Side-chain changes in a nanobody against a Schaalia LysM domain

How do you grip a surface that mixes charged side chains, hydrophobic ones and exposed backbone? Each wants a different partner, and any polar group that gets buried needs a replacement for the water it loses. That is the problem posed by this site on a LysM domain-containing protein from Schaalia, and the binder is a 124-residue nanobody. Nothing here is measured: both structures and outcomes come from structure prediction.

Target, possibly a single domain of the protein: MGAGALGLAIQPAAYDGPTVTKAVVSGDSVWSLAQNVKTDRSLEQVVADIERMNNVQGALQPGQRVLVPVR

Starting nanobody: DVQLVESGGGLVQPGGSLRLSCAYSGSTSGLESMDWYRQAPGKERELVAGIGPGDPNPADSTNYADSVKGRFTISRDSAKNTVYLQMNSLKPEDTAVYYCNAQLIRGKRMYSYWGQGTQVTVSS

Predicted structure:
């Protein structure tokens, strides 16, 4: 009956480590910024962290400042 | 509670000048940037100029779209929490609604706030 609630209990914890602020340049996206993070975490997890920290989905505007995980 | 109020828009002839103001009210804790964007009819909103909060090096924290370099100057009056956009040598293609934006870092998150916009019309 209540099997559907398991999905919420499995969600990864919010990233809580150190961050840097980066000013977006033309051509940057959340994906390209995530690819430059040196980490053992998956690219998709880093993308999700960036999107949540900055309340964005994928697209970025040049000049916009964004928080990026250090790891 | 953050609020941004733009003023200074209007109608001006080509070659003319306008000065836009963006007054920031609310806590400045975590303030990262105050920027001007514009949106012309049928076009996407674009960055015009940005300025960071750095108090000793305001020139090092400014940036401009290529289309306005040399004609527009962004500046900040820290005592009034107000950012200005001096627009000189205006052209018809500068016609747009100009929006002020502020970005703040709080609790490992970036927050963005927008004003309501001020219309600039450059027409003969």
């Amino acid at each position: 009956m209540g099997a559907g609630a398991l999905g919420l209990a499995i969600q990864p914890a919010a990233y809580d480590g150190p961050t840097v602020t980066k000013a977006v340049v033309s051509g940057d996206s959340v994906w390209s910024l995530a690819q430059n993070v040196k980490t053992d975490r998956s690219l998709e997890q880093v993308v999700a962290d960036i999107e949540r920290m900055n309340n964005v989905q994928g697209a970025l505007q040049p000049g916009q400042r964004v928080l990026v995980p250090v790891r | 509670d953050v609020q941004l109020v733009e003023s200074g828009g209007g109608l001006v002839q080509p070659g003319g000048s306008l000065r836009l103001s963006c007054a920031y009210s609310g806590s400045t804790s975590g303030l990262e940037s105050m920027d001007w964007y514009r949106q012309a009819p049928g076009k996407e909103r674009e960055l015009v100029a940005g300025i960071g909060p750095g108090d000793p090096n305001p020139a090092d924290s400014t940036n401009y779209a290529d289309s306005v370099k040399g004609r527009f100057t962004i500046s900040r009056d820290s005592a009034k929490n107000t950012v200005y956009l001096q627009m000189n040598s205006l052209k018809p293609e500068d016609t747009a609604v100009y929006y002020c934006n502020a970005q703040l870092i709080r609790g490992k998150r970036m927050y963005s706030y927008w004003g309501q916009g001020t219309q600039v019309t450059v027409s003969s």

Numbering runs sequentially along each chain, without an antibody scheme. At the start, the binder's CDR3 lies against target Gly17, Met53, Asn54 and the strand from Arg65 to Leu67. CDR1 reaches target Thr21 and Arg65, while the framework touches target Gln61 and Gly63. Every change is made in the binder and compared with the reference, meaning the best design so far.

Step 1. R109Y replaces a CDR3 arginine that sits near the like charge of target Arg52. Predicted affinity stays level with the reference. Tyr109 rests against target Arg52 and Met53, so the charge pairing is gone, but it probably costs little in the first place. Arg109 stays.

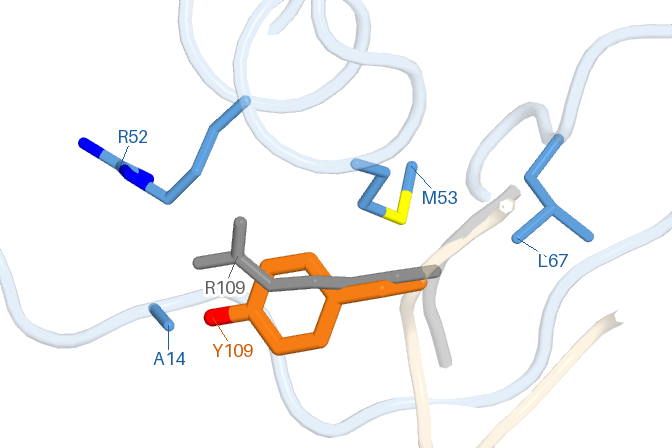
R109Y near target Arg52 and Met53, with the old side chain in gray, the new one in orange and target residues in blue. In every panel, a dashed line is a polar contact in that particular model; some don't hold up in repeat predictions, and the text doesn't count them.

Step 2. M110L alters a CDR3 methionine that touches target Asn54, Arg65, Val66 and Leu67 and forms a backbone-to-backbone hydrogen bond with Met53. Modeled binding drops sharply. The binder has no reliable placement, so there are no new contacts to read. Leucine is hydrophobic too, but its branched shape may not fit where the slender, flexible methionine does.

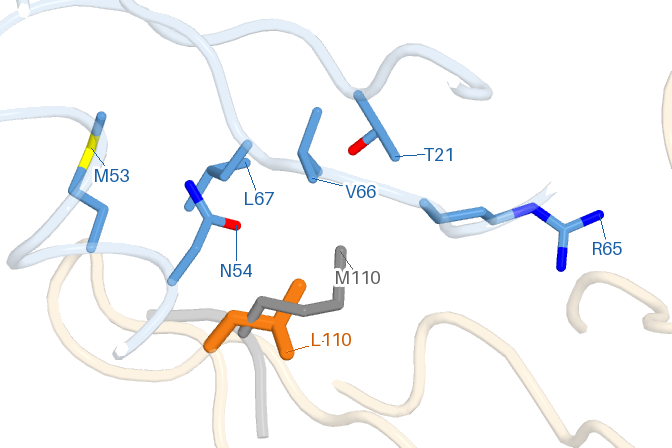
M110L among target Met53, Asn54, Arg65, Val66 and Leu67.

Step 3. K108R swaps a CDR3 lysine that hydrogen-bonds to the backbone of target Gly17. The change improves predicted binding and becomes part of the reference. Arg108 keeps that bond and also lies against target Asp16. Both residues are positive, so the gain more likely comes from how the longer side chain and its broad polar end fit this loop.

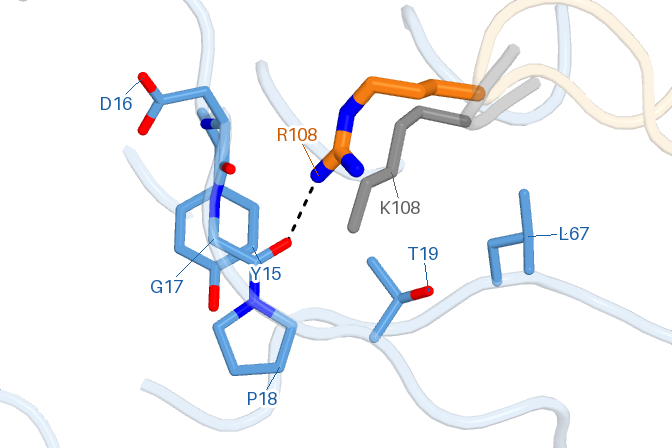
K108R beside target Tyr15, Asp16 and Gly17.

Step 4. R108H puts a ring in place of the arginine that meets target Asp16 and Gly17. Carrying it, the binder is predicted to bind far more weakly than the reference. His108 still touches Asp16 and hydrogen-bonds to the backbone of both residues, so the contacts don't explain the loss. Perhaps a short, rigid side chain makes those bonds only with strain.

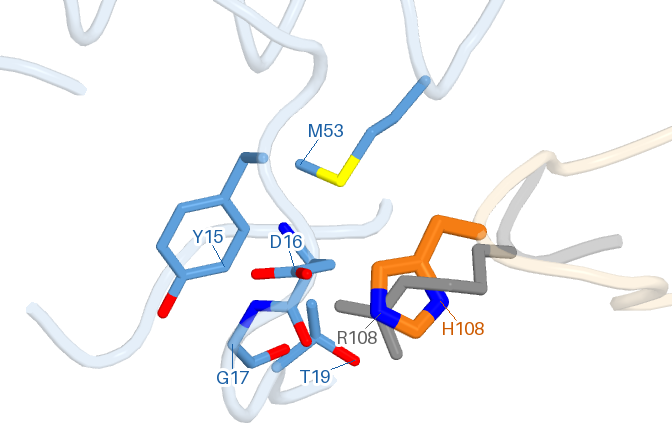
R108H beside target Asp16 and Gly17.

Step 5. S33K lengthens a CDR1 serine that rests against target Arg65. Judged against the reference, it gives weaker predicted binding. Lys33 still touches Arg65 and brings a positive charge close to it. Repulsion may contribute, but the extra bulk could be reason enough.

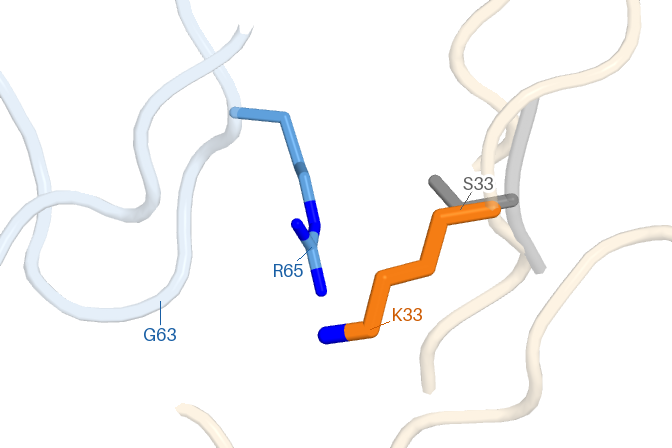
S33K near target Gly63 and Arg65.

Step 6. E32V replaces a CDR1 glutamate that, in the reference, only grazes target Thr21 and Arg65. The modeled complex is about as stable as before. Val32 sits against Arg65, and the loss of the acid goes unnoticed, which suggests a peripheral position. Glu32 stays.

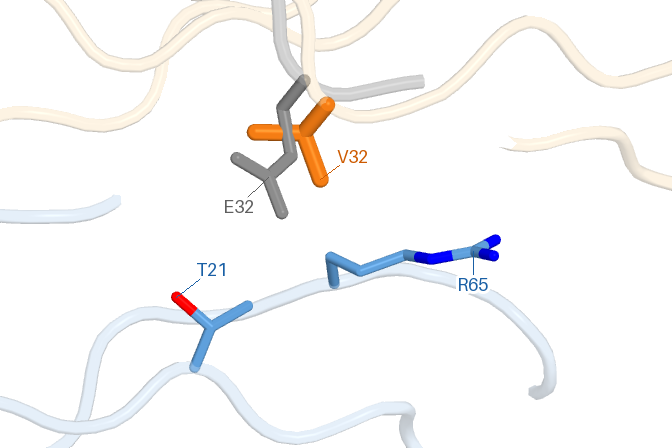
E32V near target Thr21 and Arg65.

Step 7. R109P changes the arginine near target Arg52 to proline. Predicted affinity falls far below the reference, and no trustworthy bound arrangement emerges. Since tyrosine is tolerated here, I suspect the backbone: proline lacks an amide hydrogen and restricts the chain right beside binder Met110, whose own backbone bonds to the target.

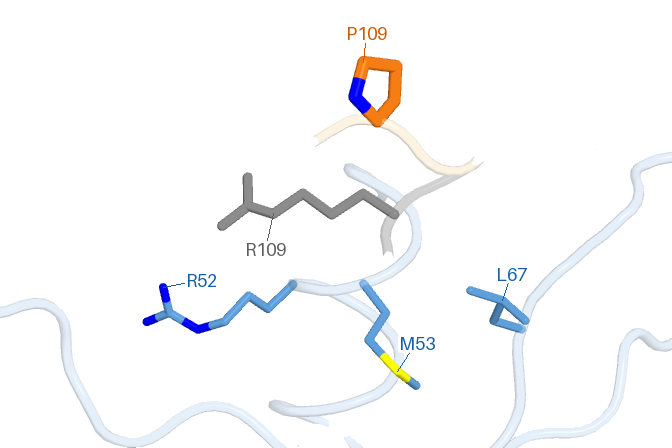
R109P near target Arg52, Met53 and Leu67.

Step 8. I105V trims one carbon from a CDR3 isoleucine that leans on target Leu67. Binding drops in the model. Val105 still reaches Leu67, and binder Ser61 gains a backbone hydrogen bond to target Arg65. The smaller side chain probably covers the leucine less fully, and the new bond evidently does not compensate.

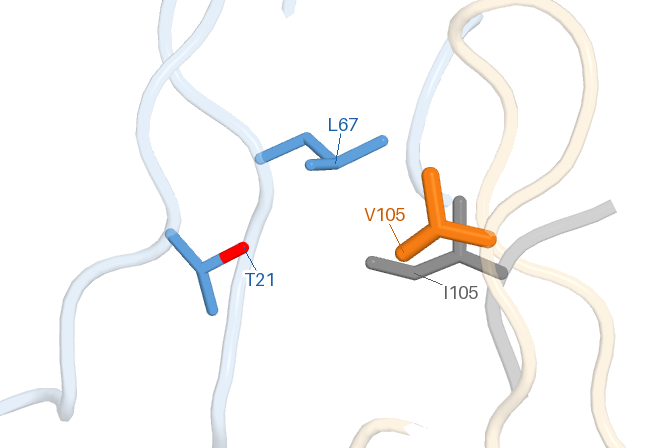
I105V near target Thr21 and Leu67.

Step 9. G52E adds a side chain at a CDR2 glycine that has no steady contact with the target. The change strengthens predicted binding and joins K108R in the reference. Glu52 lies against target Arg65 and forms a salt bridge with it, while binder Arg45 gains a hydrogen bond to target Gln61. Reaching Arg65 from a previously empty position is the likely benefit, though this step cannot separate charge from simple contact.

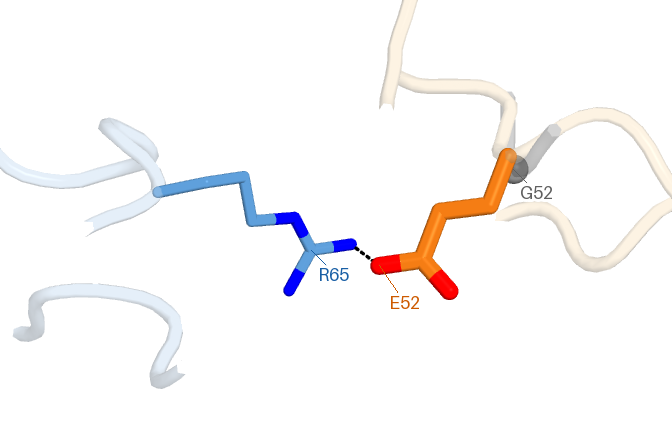
G52E next to target Arg65.

Step 10. S33L makes the serine against target Arg65 larger and hydrophobic. With it, the binder is expected to bind less well than the reference. Leu33 touches Arg65, but binder Tyr37 loses its hydrogen bond to the target Gln64 backbone, Glu52 no longer nestles against Arg65, and Met110 loses target Val66. Such scattered losses suggest that the added bulk shifts the interface.

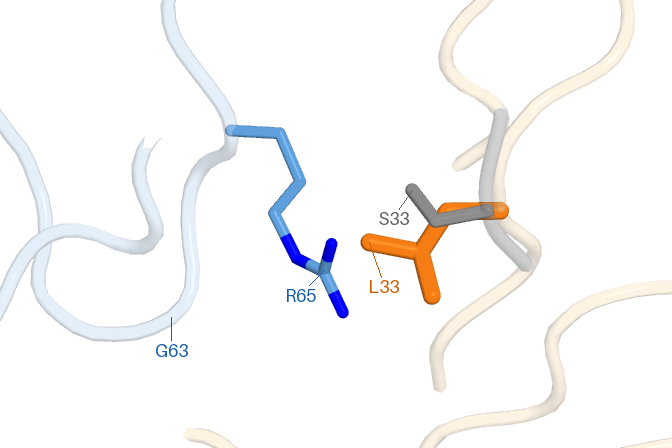
S33L near target Gly63 and Arg65.

Step 11. R108F replaces the arginine that touches target Asp16 and hydrogen-bonds to the Asp16 and Gly17 backbone. Judged against the reference, predicted binding is diminished. Phe108 only brushes target Gly17, Met53 and Leu67. Its ring cannot donate hydrogen bonds, which probably leaves the loop's backbone without a partner.

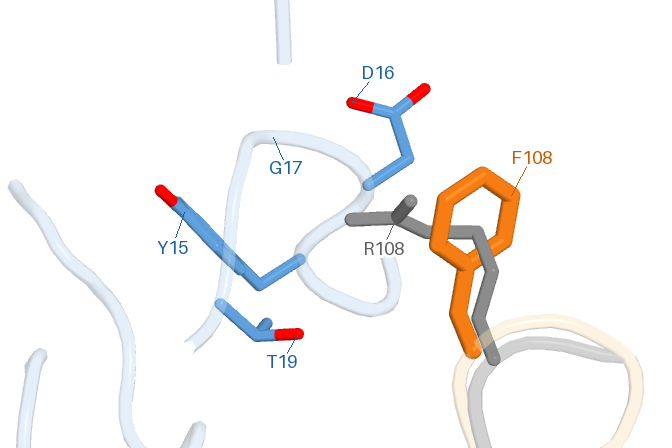
R108F beside target Tyr15, Asp16, Gly17 and Thr19.

Step 12. E52L removes the charge from the glutamate that forms a salt bridge with target Arg65. The modeled complex is essentially unaffected. Leu52 rests against Arg65, and binder Glu32 picks up a salt bridge to it. Either contact matters more than charge at position 52, or the other acid fills in. The reference keeps Glu52.

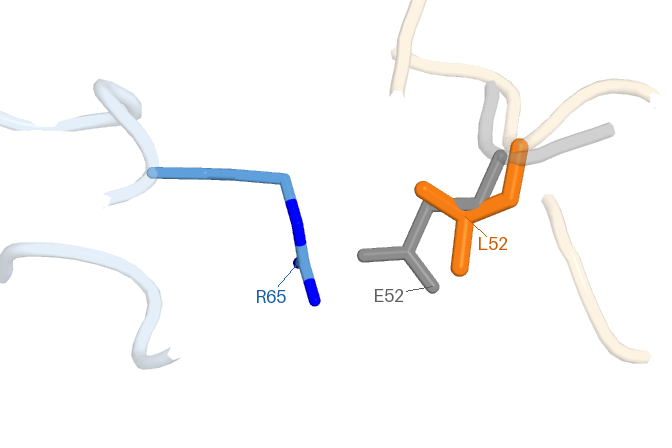
E52L next to target Arg65.

Step 13. S33F puts an aromatic ring where serine meets target Arg65. Predicted affinity is lower than that of the reference. Phe33 touches target Thr21 and Arg65, and binder Met110 gains a backbone hydrogen bond to target Asn55. However, binder Glu52 loses its hold on Arg65, salt bridge included, and Arg45 loses its bond to target Gln61. The ring seems to win contacts by disrupting others.

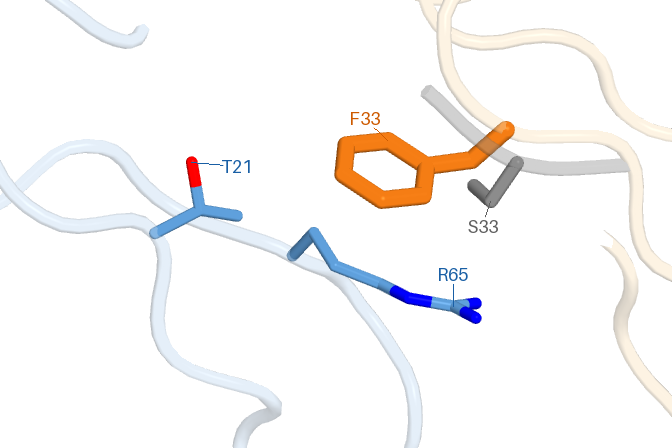
S33F near target Thr21 and Arg65.

Step 14. R108Q neutralizes the arginine lying along target Asp16 and Gly17. Modeled binding holds steady. Gln108 touches Asp16 and bonds to the Gly17 backbone, although binder Arg109 loses contact with target Met53. Positive charge therefore looks optional, and a flexible side chain ending in an amide or guanidinium seems to suit the loop. Arg108 stays.

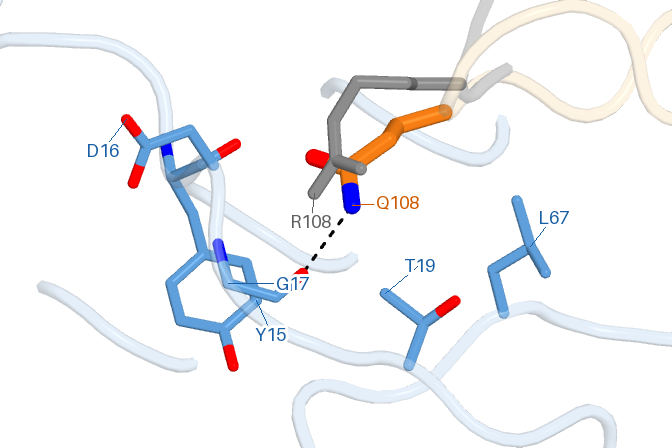
R108Q beside target Asp16 and Gly17.

Step 15. S33Q offers target Arg65 a longer, neutral polar neighbor in place of serine. The change impairs predicted binding. Gln33 touches Arg65 and hydrogen-bonds to it, while binder Arg45 loses its bond to target Gln61. Compatible chemistry apparently cannot make up for the extra size.

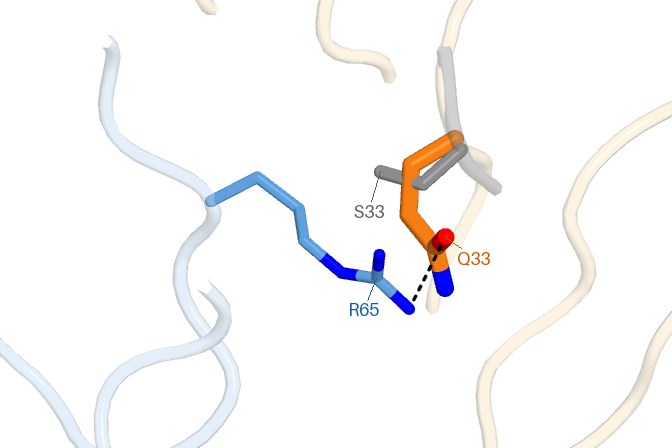
S33Q next to target Arg65.

Step 16. E52T shortens the glutamate paired with target Arg65 to a neutral, hydroxyl-bearing residue. Carrying it, the binder is predicted to bind about as well as the reference. Thr52 hydrogen-bonds to Arg65, and binder Glu32 settles against target Thr21 and Arg65. With three quite different residues performing alike, what seems to count is having a side chain that engages Arg65. Glu52 is retained.

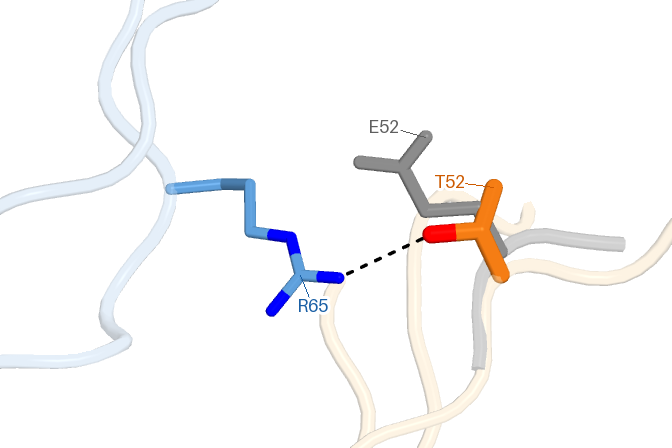
E52T next to target Arg65.

Step 17. Q103R replaces a CDR3 glutamine that lies against target Arg65 and hydrogen-bonds to its backbone. Judged against the reference, predicted binding is far weaker. The model finds no dependable way to seat the binder, so the cause is a guess: a longer, positive side chain could spoil the backbone bond and repel Arg65.

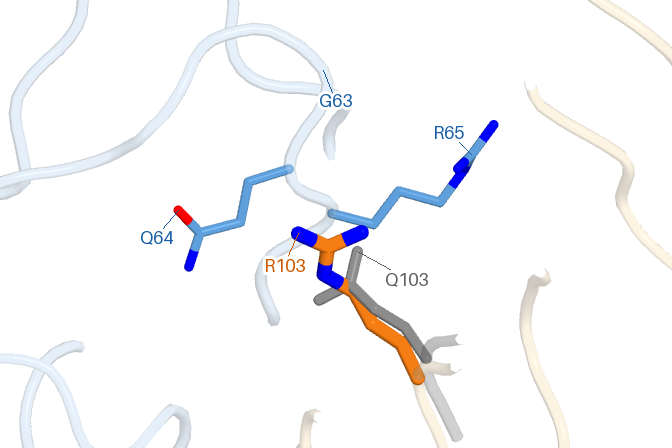
Q103R near target Gly63, Gln64 and Arg65.

Step 18. S33A removes the hydroxyl from the serine beside target Arg65. The modeled complex is about as stable as the reference. Ala33 keeps the contact with Arg65, suggesting that small size matters more than the hydroxyl. Ser33 stays.

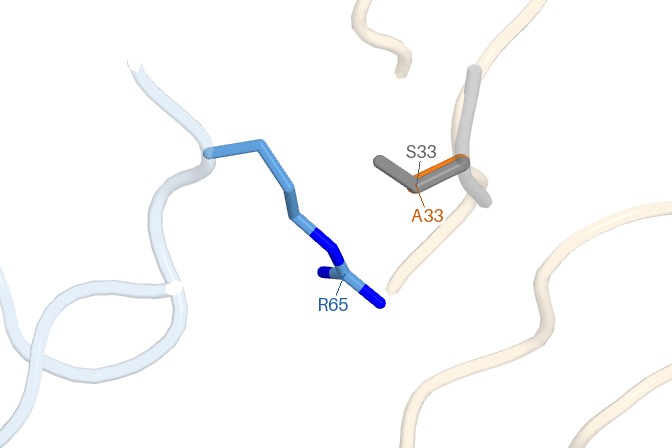
S33A next to target Arg65.

Step 19. S33D places an acid at the serine that touches target Arg65. Predicted affinity falls below the reference. Asp33 keeps the contact and forms a salt bridge with Arg65, so the contacts alone would point the other way. Every residue tried here that is larger than serine does worse, whatever its charge, which suggests a shortage of room.

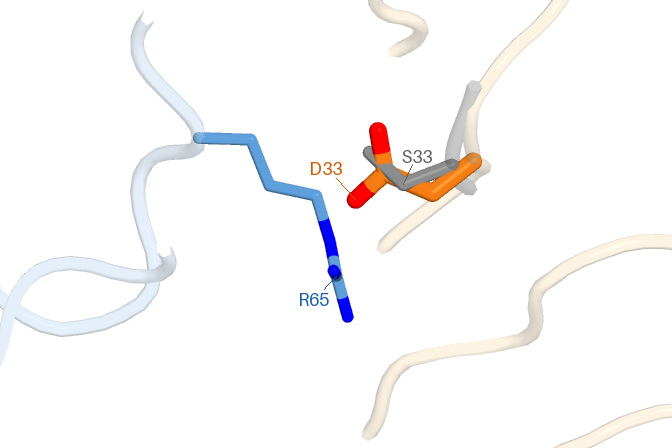
S33D next to target Arg65.

The best design overall carries K108R and G52E. It is predicted to bind far better than the starting nanobody, with a confidently modeled interface.

Final nanobody: DVQLVESGGGLVQPGGSLRLSCAYSGSTSGLESMDWYRQAPGKERELVAGIEPGDPNPADSTNYADSVKGRFTISRDSAKNTVYLQMNSLKPEDTAVYYCNAQLIRGRRMYSYWGQGTQVTVSS

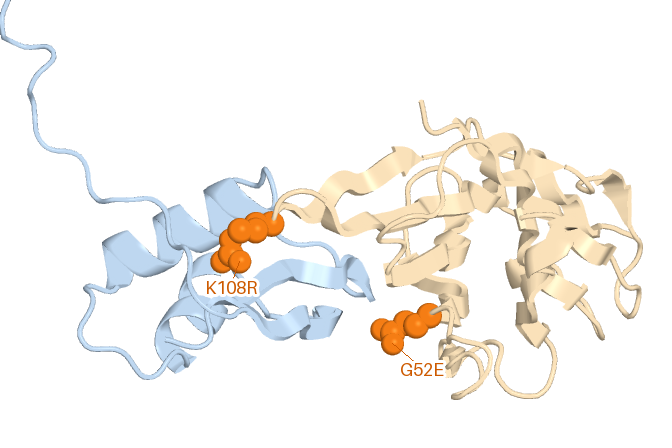
The whole final complex, with the target in pale blue, the binder in pale orange and the changed side chains as orange spheres.

So what does this target want? The predictions favor a CDR3 closely fitted to the target strand from Arg65 to Leu67. Keep binder Met110 against that strand and backbone-bonded to target Met53, Gln103 bonded to the Arg65 backbone, and Ile105 covering Leu67. At binder position 108 they favor arginine or glutamine, which offer a flexible reach to the target's Asp16 and Gly17 loop.

Around target Arg65, the predictions favor a small residue at binder position 33, serine or alanine, and a side chain that makes contact from position 52, where glutamate, leucine and threonine are comparable. Binder positions 32 and 109 show some latitude. Framework residues Tyr37, Arg45 and Leu47 contact target Gln61, Gly63 and Gln64, but no step tests them.

The predictions argue against leucine at 110, arginine at 103, valine at 105, proline at 109, histidine or phenylalanine at 108, and anything larger than serine at 33, even when it adds a hydrogen bond or a salt bridge.